# Side-chain replacements in a nanobody directed at ribosomal protein bL21

A site built mostly from β-strands poses a mixed chemical problem: backbone groups that need hydrogen-bond partners lie among small hydrophobic side chains, hydroxyls and charges. A binder must cover the nonpolar parts while compensating the polar ones for the water it displaces. The target here is large ribosomal subunit protein bL21 from Desulfovibrionales, and the binder is a nanobody (VHH). All structures and outcomes below are model predictions, not experimental measurements.

Target sequence: MRYAIVESGGKQYRMEEGLSLKVDRIQAEPGTDVILDKVLMVGGENEAKAGQPYLPEASVACEVLEHGRDKKIIVFRFLRRKDSRKKQGHRQEFTRVKVKSIQA

Starting nanobody: EVQLVESGGGLVQPGGSLTLSCAASGFTFSSYYMAWYRQAPGKKRELVAGITSVSRTRFMDSVKGRFTISRDNAKNSVYLQMNSLRAEDTAVYYCAAQPPDRVSRGPPEFYWGQGTLVTVSS

A model of the two together, with the target as the first chain:
Amino acid sequence: MRYAIVESGGKQYRMEEGLSLKVDRIQAEPGTDVILDKVLMVGGENEAKAGQPYLPEASVACEVLEHGRDKKIIVFRFLRRKDSRKKQGHRQEFTRVKVKSIQA
Amino acid sequence: EVQLVESGGGLVQPGGSLTLSCAASGFTFSSYYMAWYRQAPGKKRELVAGITSVSRTRFMDSVKGRFTISRDNAKNSVYLQMNSLRAEDTAVYYCAAQPPDRVSRGPPEFYWGQGTLVTVSS
């Protein structure tokens, strides 16, 4: 099965057509097709193309399925022995996407 | 304030042609991925064509060979040339701006126009 290695939000994801996966939040409504054009590599089925750093003709179209927030483990600094804990209510927002097509 | 203003929609016979235009303001146009989406009644909005900041293009399969897309960064405008139109191309067409993939102050947003109606009918 052909796959693409795609950069989004500073992270890399392995994508195949039909796959659903969580990526860092993309600001688009559910049902919107988004284009990821930072494609580092396309491979599989005895093919491989790698970019320098990106393949300029490659892109991946994804449908936004939903948004959500993961529960992040709050890292408390045991600074000054935890007398002033910063609230790190940061929850990592994610977007679940379905990979619709890979253009290479 | 961000604005995307579409124009060029209308009624056309099957086999005909239309050019849609989208004028943008209120953001750094040259850095955005620009796209045309369409939505037919009772259907999901779908990506029709897109063009990157370096003018690389992408099309949905059903319009390949019939539609072309271009941009003019000096005029902050994107264009969709639609040829060989078919009844199934009837929809409201929306210009959209997809934000660059980078972390910035405040959430980057997709920007949408209000849409322009294209009707392909005898």

Numbering runs sequentially along each chain and follows no antibody scheme. Each candidate is compared with the baseline, the best design up to that point. All replacements are in the binder.

## T52K and Q98F

As for T52K with Q98F, the binder ends up with worse predicted binding. In the baseline, T52 in CDR2 rests against target D37, while Q98 in CDR3 contacts target I35 and hydrogen-bonds to its backbone. Phenylalanine cannot form that bond, which may outweigh any attraction between lysine and the aspartate. The candidate has no reliable pose, however, and the two effects cannot be separated. The starting design remains the baseline.

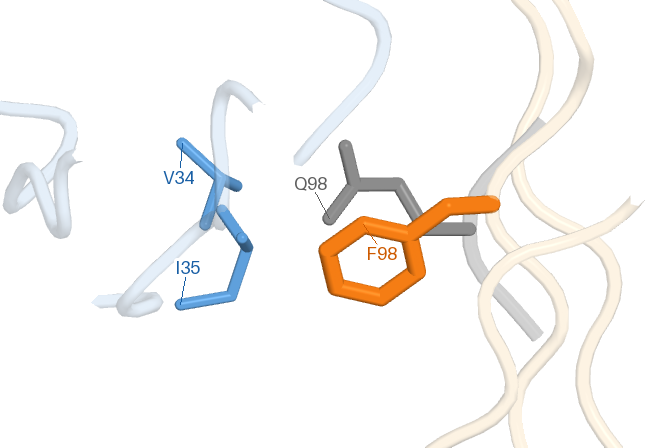
Q98F beside target V34 and I35, with the old side chain in gray, the new one in orange and target residues in blue. Only one of the repeated predictions is pictured each time, with dashes for its possible hydrogen bonds; the text goes by what most predictions agree on, which may be fewer bonds.

## Q98S, D101L and P107E

If Q98S, D101L and P107E are applied, binding is expected to go down. Baseline D101 lies against target S8 and hydrogen-bonds to the backbone of target G9, whereas P107 only grazes target Q27. Leucine cannot replace the aspartate's bond, and serine at 98 may be too short to reach target I35. These are inferences, since the candidate cannot be placed with confidence. None of the three is kept.

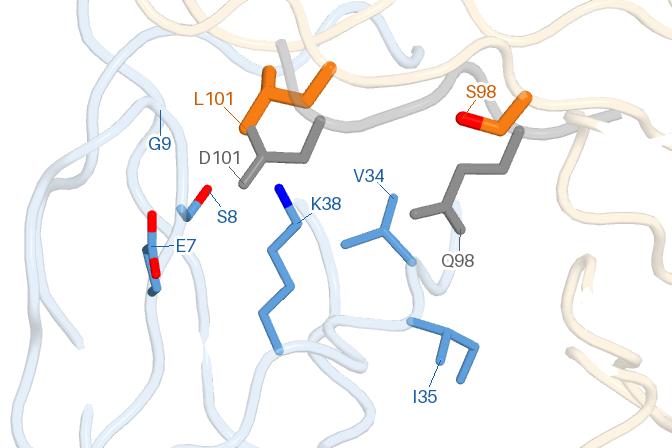
D101L and Q98S, overlaid on the baseline pose, with target E7, S8, G9, V34, I35 and K38.

## R56G and P108A

For R56G with P108A, the prediction is enhanced binding. R56 in CDR2 lies against target E57, and the glycine that replaces it only brushes target P56. Position 108 grazes target Q27 both before and after. Elsewhere, binder L47 loses its backbone hydrogen bond to target D33, and binder D101 comes near the like charge of target E7. These contacts do not explain the gain, although added loop flexibility might. Both replacements enter the baseline.

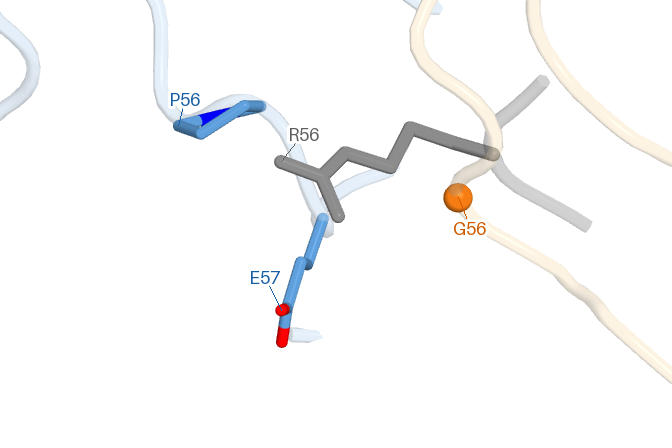
R56G with target P56 and E57.

## D101T

With D101T, the binder is predicted to bind the target far less readily. In the current baseline, D101 contacts target S8, bonds to the G9 backbone and forms a salt bridge with target K38. Threonine is neutral and branches close to the backbone, so it probably cannot reproduce this arrangement, even though it would relieve repulsion from target E7. No dependable pose emerges, and D101 stays.

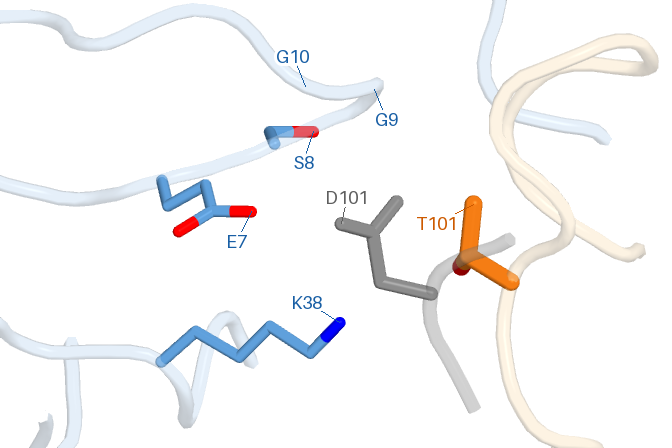
D101T, overlaid on the baseline pose, with target E7, S8, G9, G10 and K38.

## F110M

As for F110M, modelled binding ends up worse. F110 in CDR3 covers a patch formed by target A28, T32 and V34. Methionine is also hydrophobic, but its flexible chain may cover these small side chains less well than a flat, rigid ring. The candidate's placement is uncertain, and the baseline is unchanged.

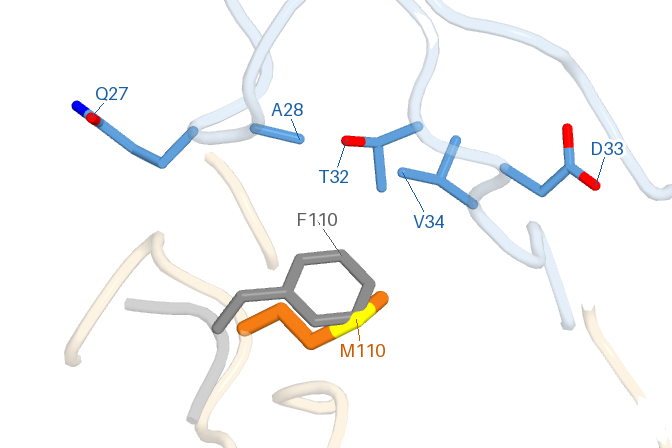
F110M with target Q27, A28, T32, D33 and V34.

## T57N and F110T

If T57N and F110T are applied, predicted binding goes down sharply. T57 hydrogen-bonds to target Q103 through its backbone, which asparagine could in principle still do. Threonine at 110 offers much less surface to target A28, T32 and V34 than phenylalanine does. Lost packing is a plausible cause, but there is no trustworthy pose and T57N may contribute. Neither replacement is kept.

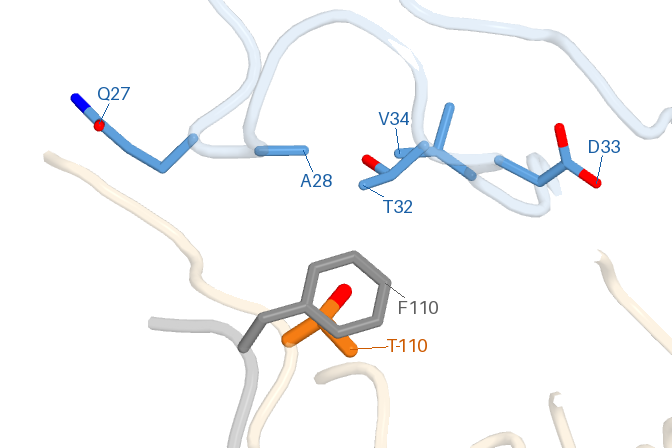
F110T with target Q27, A28, T32, D33 and V34.

## T52P, D101L and R102W

For T52P, D101L and R102W together, the prediction is greatly reduced binding. In this baseline T52 only skims target D37 and P56, and R102 has no persistent partner. Leucine at 101 removes the carboxylate that engages target G9 and K38, while proline could distort CDR2 and tryptophan adds bulk to CDR3. The bound arrangement is unresolved, and all three are set aside.

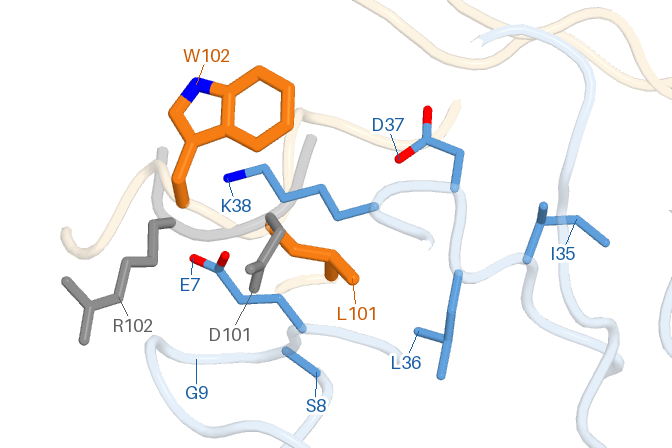
D101L and R102W, overlaid on the baseline pose, with target E7 to G9 and I35 to K38.

## Q98F and R102T

With Q98F and R102T, the binder is expected to bind far less readily. Q98 lies against target V34 and I35 and bonds to the I35 backbone, whereas R102 has no lasting contact to lose. An aromatic ring might seem suited to these hydrophobic neighbours, but it would offer the backbone no polar partner. That reading is tentative, because the pose is uncertain and Q98F is not isolated. The baseline stands.

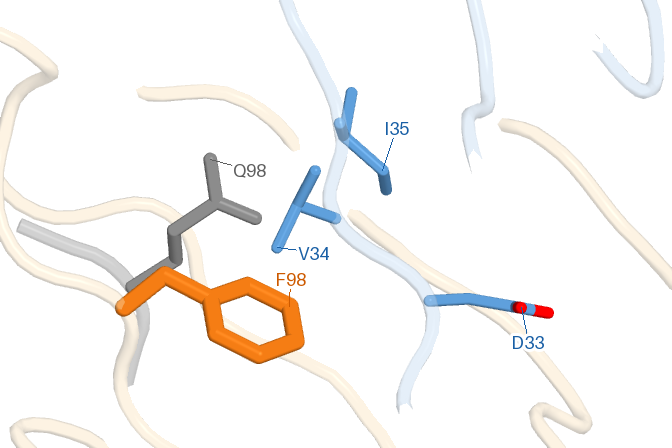
Q98F with target D33, V34 and I35.

## G56R and D101N

As for G56R with D101N, computed binding ends up far worse. G56R restores the starting arginine where glycine just reaches target P56. Asparagine at 101 keeps roughly the shape of aspartate and can hydrogen-bond, but cannot form a salt bridge with target K38. Charge may therefore matter here, although the returning arginine could share responsibility. The candidate lacks a reliable pose and is not carried forward.

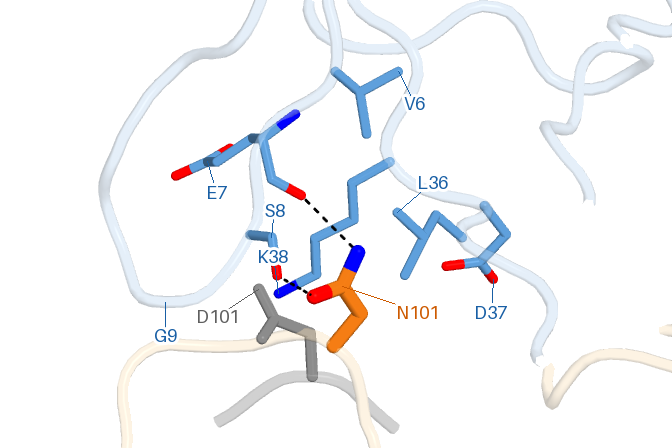
D101N with target V6 to G9 and L36 to K38.

## D101L

If D101L is applied alone, binding is predicted to fall steeply. Leucine branches at the same atom as aspartate, but offers neither an acceptor for the target G9 backbone nor a charge for target K38. No convincing pose results. The replacement is thus damaging by itself in this background, which suggests that it also contributes to the earlier combinations containing it. D101 is retained.

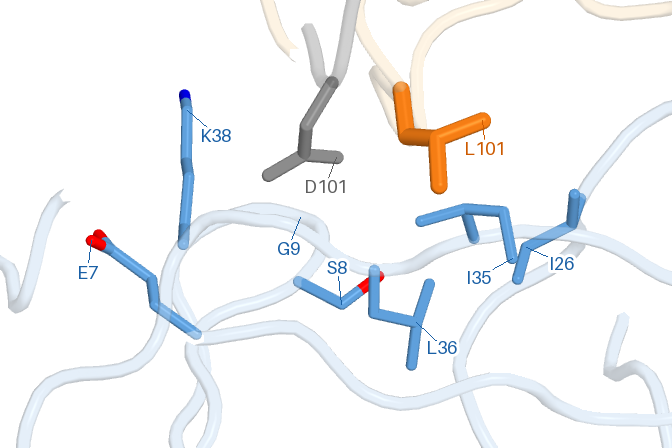
D101L with target E7, S8, G9, I26, I35, L36 and K38.

## D101Y

For D101Y, the prediction is much weaker binding. Tyrosine has a hydrogen-bonding hydroxyl, but carries it at the end of a large, neutral ring. It probably fits poorly where the short aspartate meets target S8, G9 and K38, though the candidate's own contacts cannot be established. The baseline does not change.

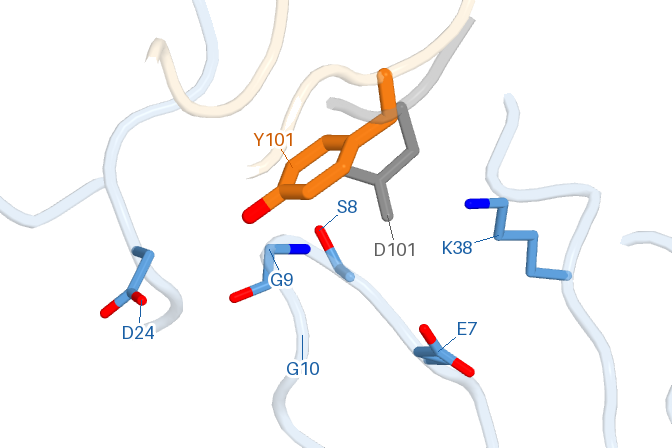
D101Y, overlaid on the baseline pose, with target E7 to G10, D24 and K38.

## Y33V, Q98Y and F110H

With Y33V, Q98Y and F110H, the modelled binder engages the target less readily. Valine shortens a CDR1 side chain that touches target I35, and tyrosine at 98 replaces the amide that bonds to that residue's backbone. Histidine at 110 keeps a ring, but a smaller and more polar one for target A28, T32 and V34. Without a secure pose, any of these could account for the decline. None is kept.

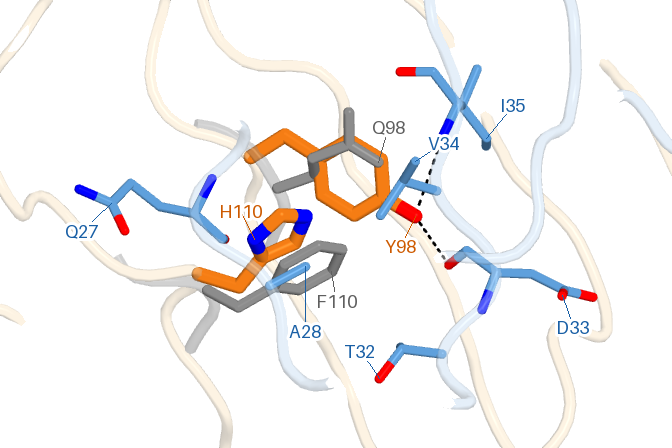
F110H and Q98Y with target Q27, A28 and T32 to I35.

## S53T

As for S53T, the binder ends up with far better predicted binding. Neither serine nor threonine at this CDR2 position makes a sustained target contact, so direct interaction does not explain the result. Framework residue L47 does regain its backbone hydrogen bond to target D33. The added methyl group may restrict CDR2 and help the neighbouring surface seat against the target. S53T joins R56G and P108A in the baseline.

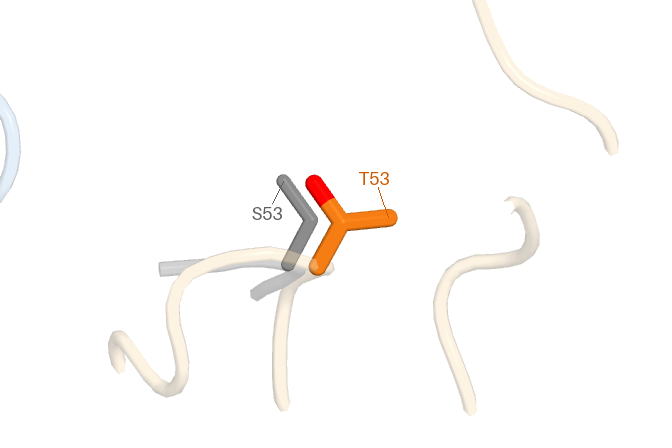
S53T, with no target residue close enough to be drawn.

## D101G and A108V

If D101G and A108V are applied, expected binding drops markedly. Glycine removes the side chain that engages target S8, G9 and K38, and may loosen CDR3. Valine enlarges a residue that has only marginal contact with target Q27. The result agrees with the other replacements at 101, but the pose is undetermined and an effect of A108V cannot be excluded. Neither is adopted.

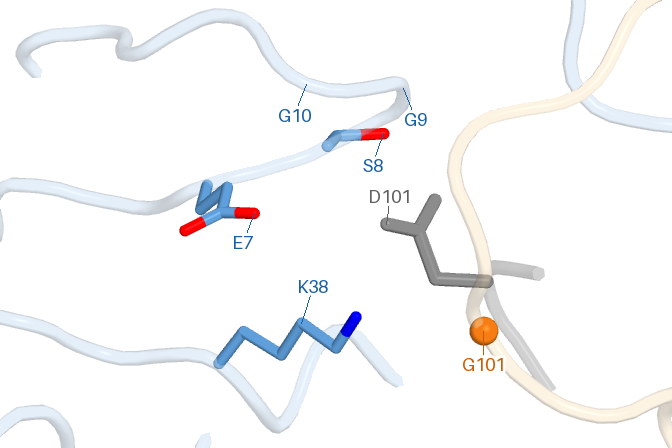
D101G, overlaid on the baseline pose, with target E7, S8, G9, G10 and K38.

## D101A

For D101A, the prediction is strongly reduced binding. Alanine holds no stable contact with the target: the packing against S8, the bond to the G9 backbone and the salt bridge with K38 all disappear. Because so small a residue also fares badly, crowding alone is unlikely to explain the losses at 101. The missing carboxylate is their common feature, and the baseline keeps it.

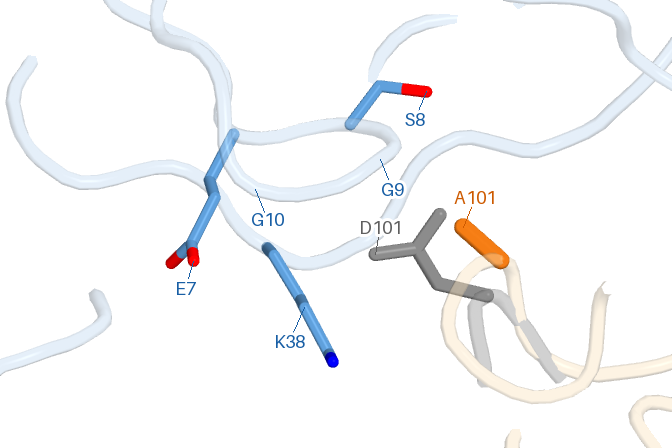
D101A with target E7, S8, G9, G10 and K38.

## R58M

With R58M, the binder is computed to bind far less readily. R58 in CDR2 lies against target I35, A61 and Q103 and hydrogen-bonds to target S59 and S101. Methionine still occupies the area, touching target S59, V60, A61 and Q103, but makes none of those bonds. Binder Y33 gains contact with target I35 and binder D101 is no longer close to target E7, yet these shifts do not compensate. Packing alone appears insufficient beside the serines, and R58M is not kept.

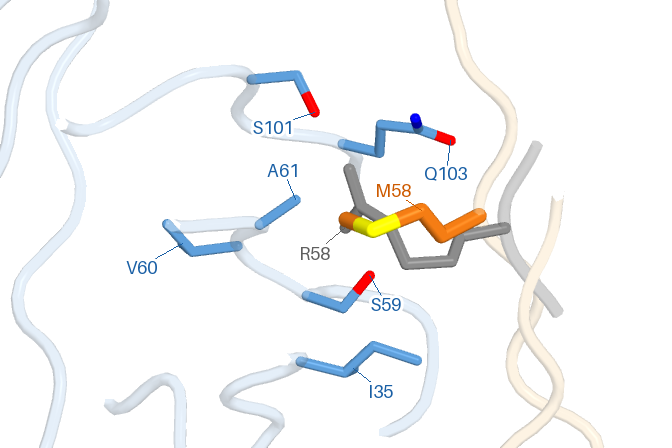
R58M with target I35, S59, V60, A61, S101 and Q103.

## Y33H, R58H and R102G

As for Y33H, R58H and R102G, predicted binding ends up better. H58 hydrogen-bonds to target S59 and S101 and also lies against target V60, A61 and Q103, although it gives up arginine's contact with I35 and its bond to the S59 backbone. Set against methionine, this suggests that polar partners for the serines matter more than arginine's length or full charge.

H33, like the tyrosine in this baseline, contacts and hydrogen-bonds to target D37, and position 102 remains without a regular partner. The backbone bond to target Q103 shifts from binder T57 to F59, and binder D101 no longer sits close to target E7. No single replacement can be credited, and all three are carried forward.

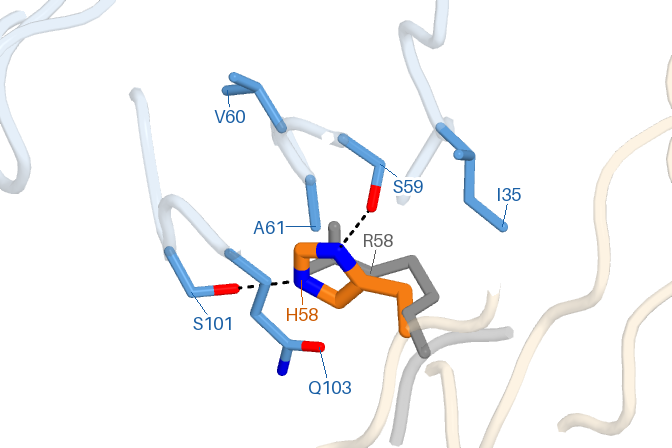
R58H with target I35, S59, V60, A61, S101 and Q103.

## Y33H, S53T, R56G, R58H, R102G and P108A combined

The last candidate, carrying these six replacements, ranks best overall. Its predicted binding is far better than that of the starting nanobody, and its interface is modelled with confidence.

Final sequence: EVQLVESGGGLVQPGGSLTLSCAASGFTFSSYHMAWYRQAPGKKRELVAGITTVSGTHFMDSVKGRFTISRDNAKNSVYLQMNSLRAEDTAVYYCAAQPPDGVSRGPAEFYWGQGTLVTVSS

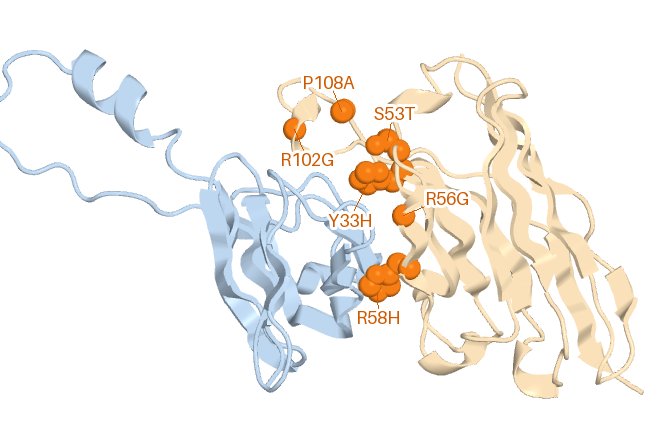
The whole final complex, with the target in pale blue, the binder in pale orange and side chains that differ from the start as orange spheres.

## What the predictions favor at this site

The predictions favor an interface carried by binder positions 58, 98, 101 and 110. Position 101 prefers aspartate to every alternative tried. In the final design it bonds to target S8 and the G9 backbone without the K38 salt bridge, so its value probably extends beyond charge pairing. Position 110 prefers phenylalanine against target A28, T32 and V34. Position 58 suits a side chain that both packs and hydrogen-bonds to target S59 and S101, as histidine and arginine do. Glutamine at 98 supplies a partner for the target I35 backbone, although the evidence comes only from combined replacements.

Around this core, binder H33 and T52 meet target D37, binder Y37 and L47 bond to target D33, binder K44 pairs with target E63, and binder F59 and K64 engage target Q103. Positions with little direct contact also count: threonine is favored at 53, and small residues at 56, 102 and 108 occur in favorable combinations. The predictions argue against removing the carboxylate at 101, giving up the phenyl ring at 110, or trading the hydrogen bonds at 58 and probably 98 for hydrophobic bulk.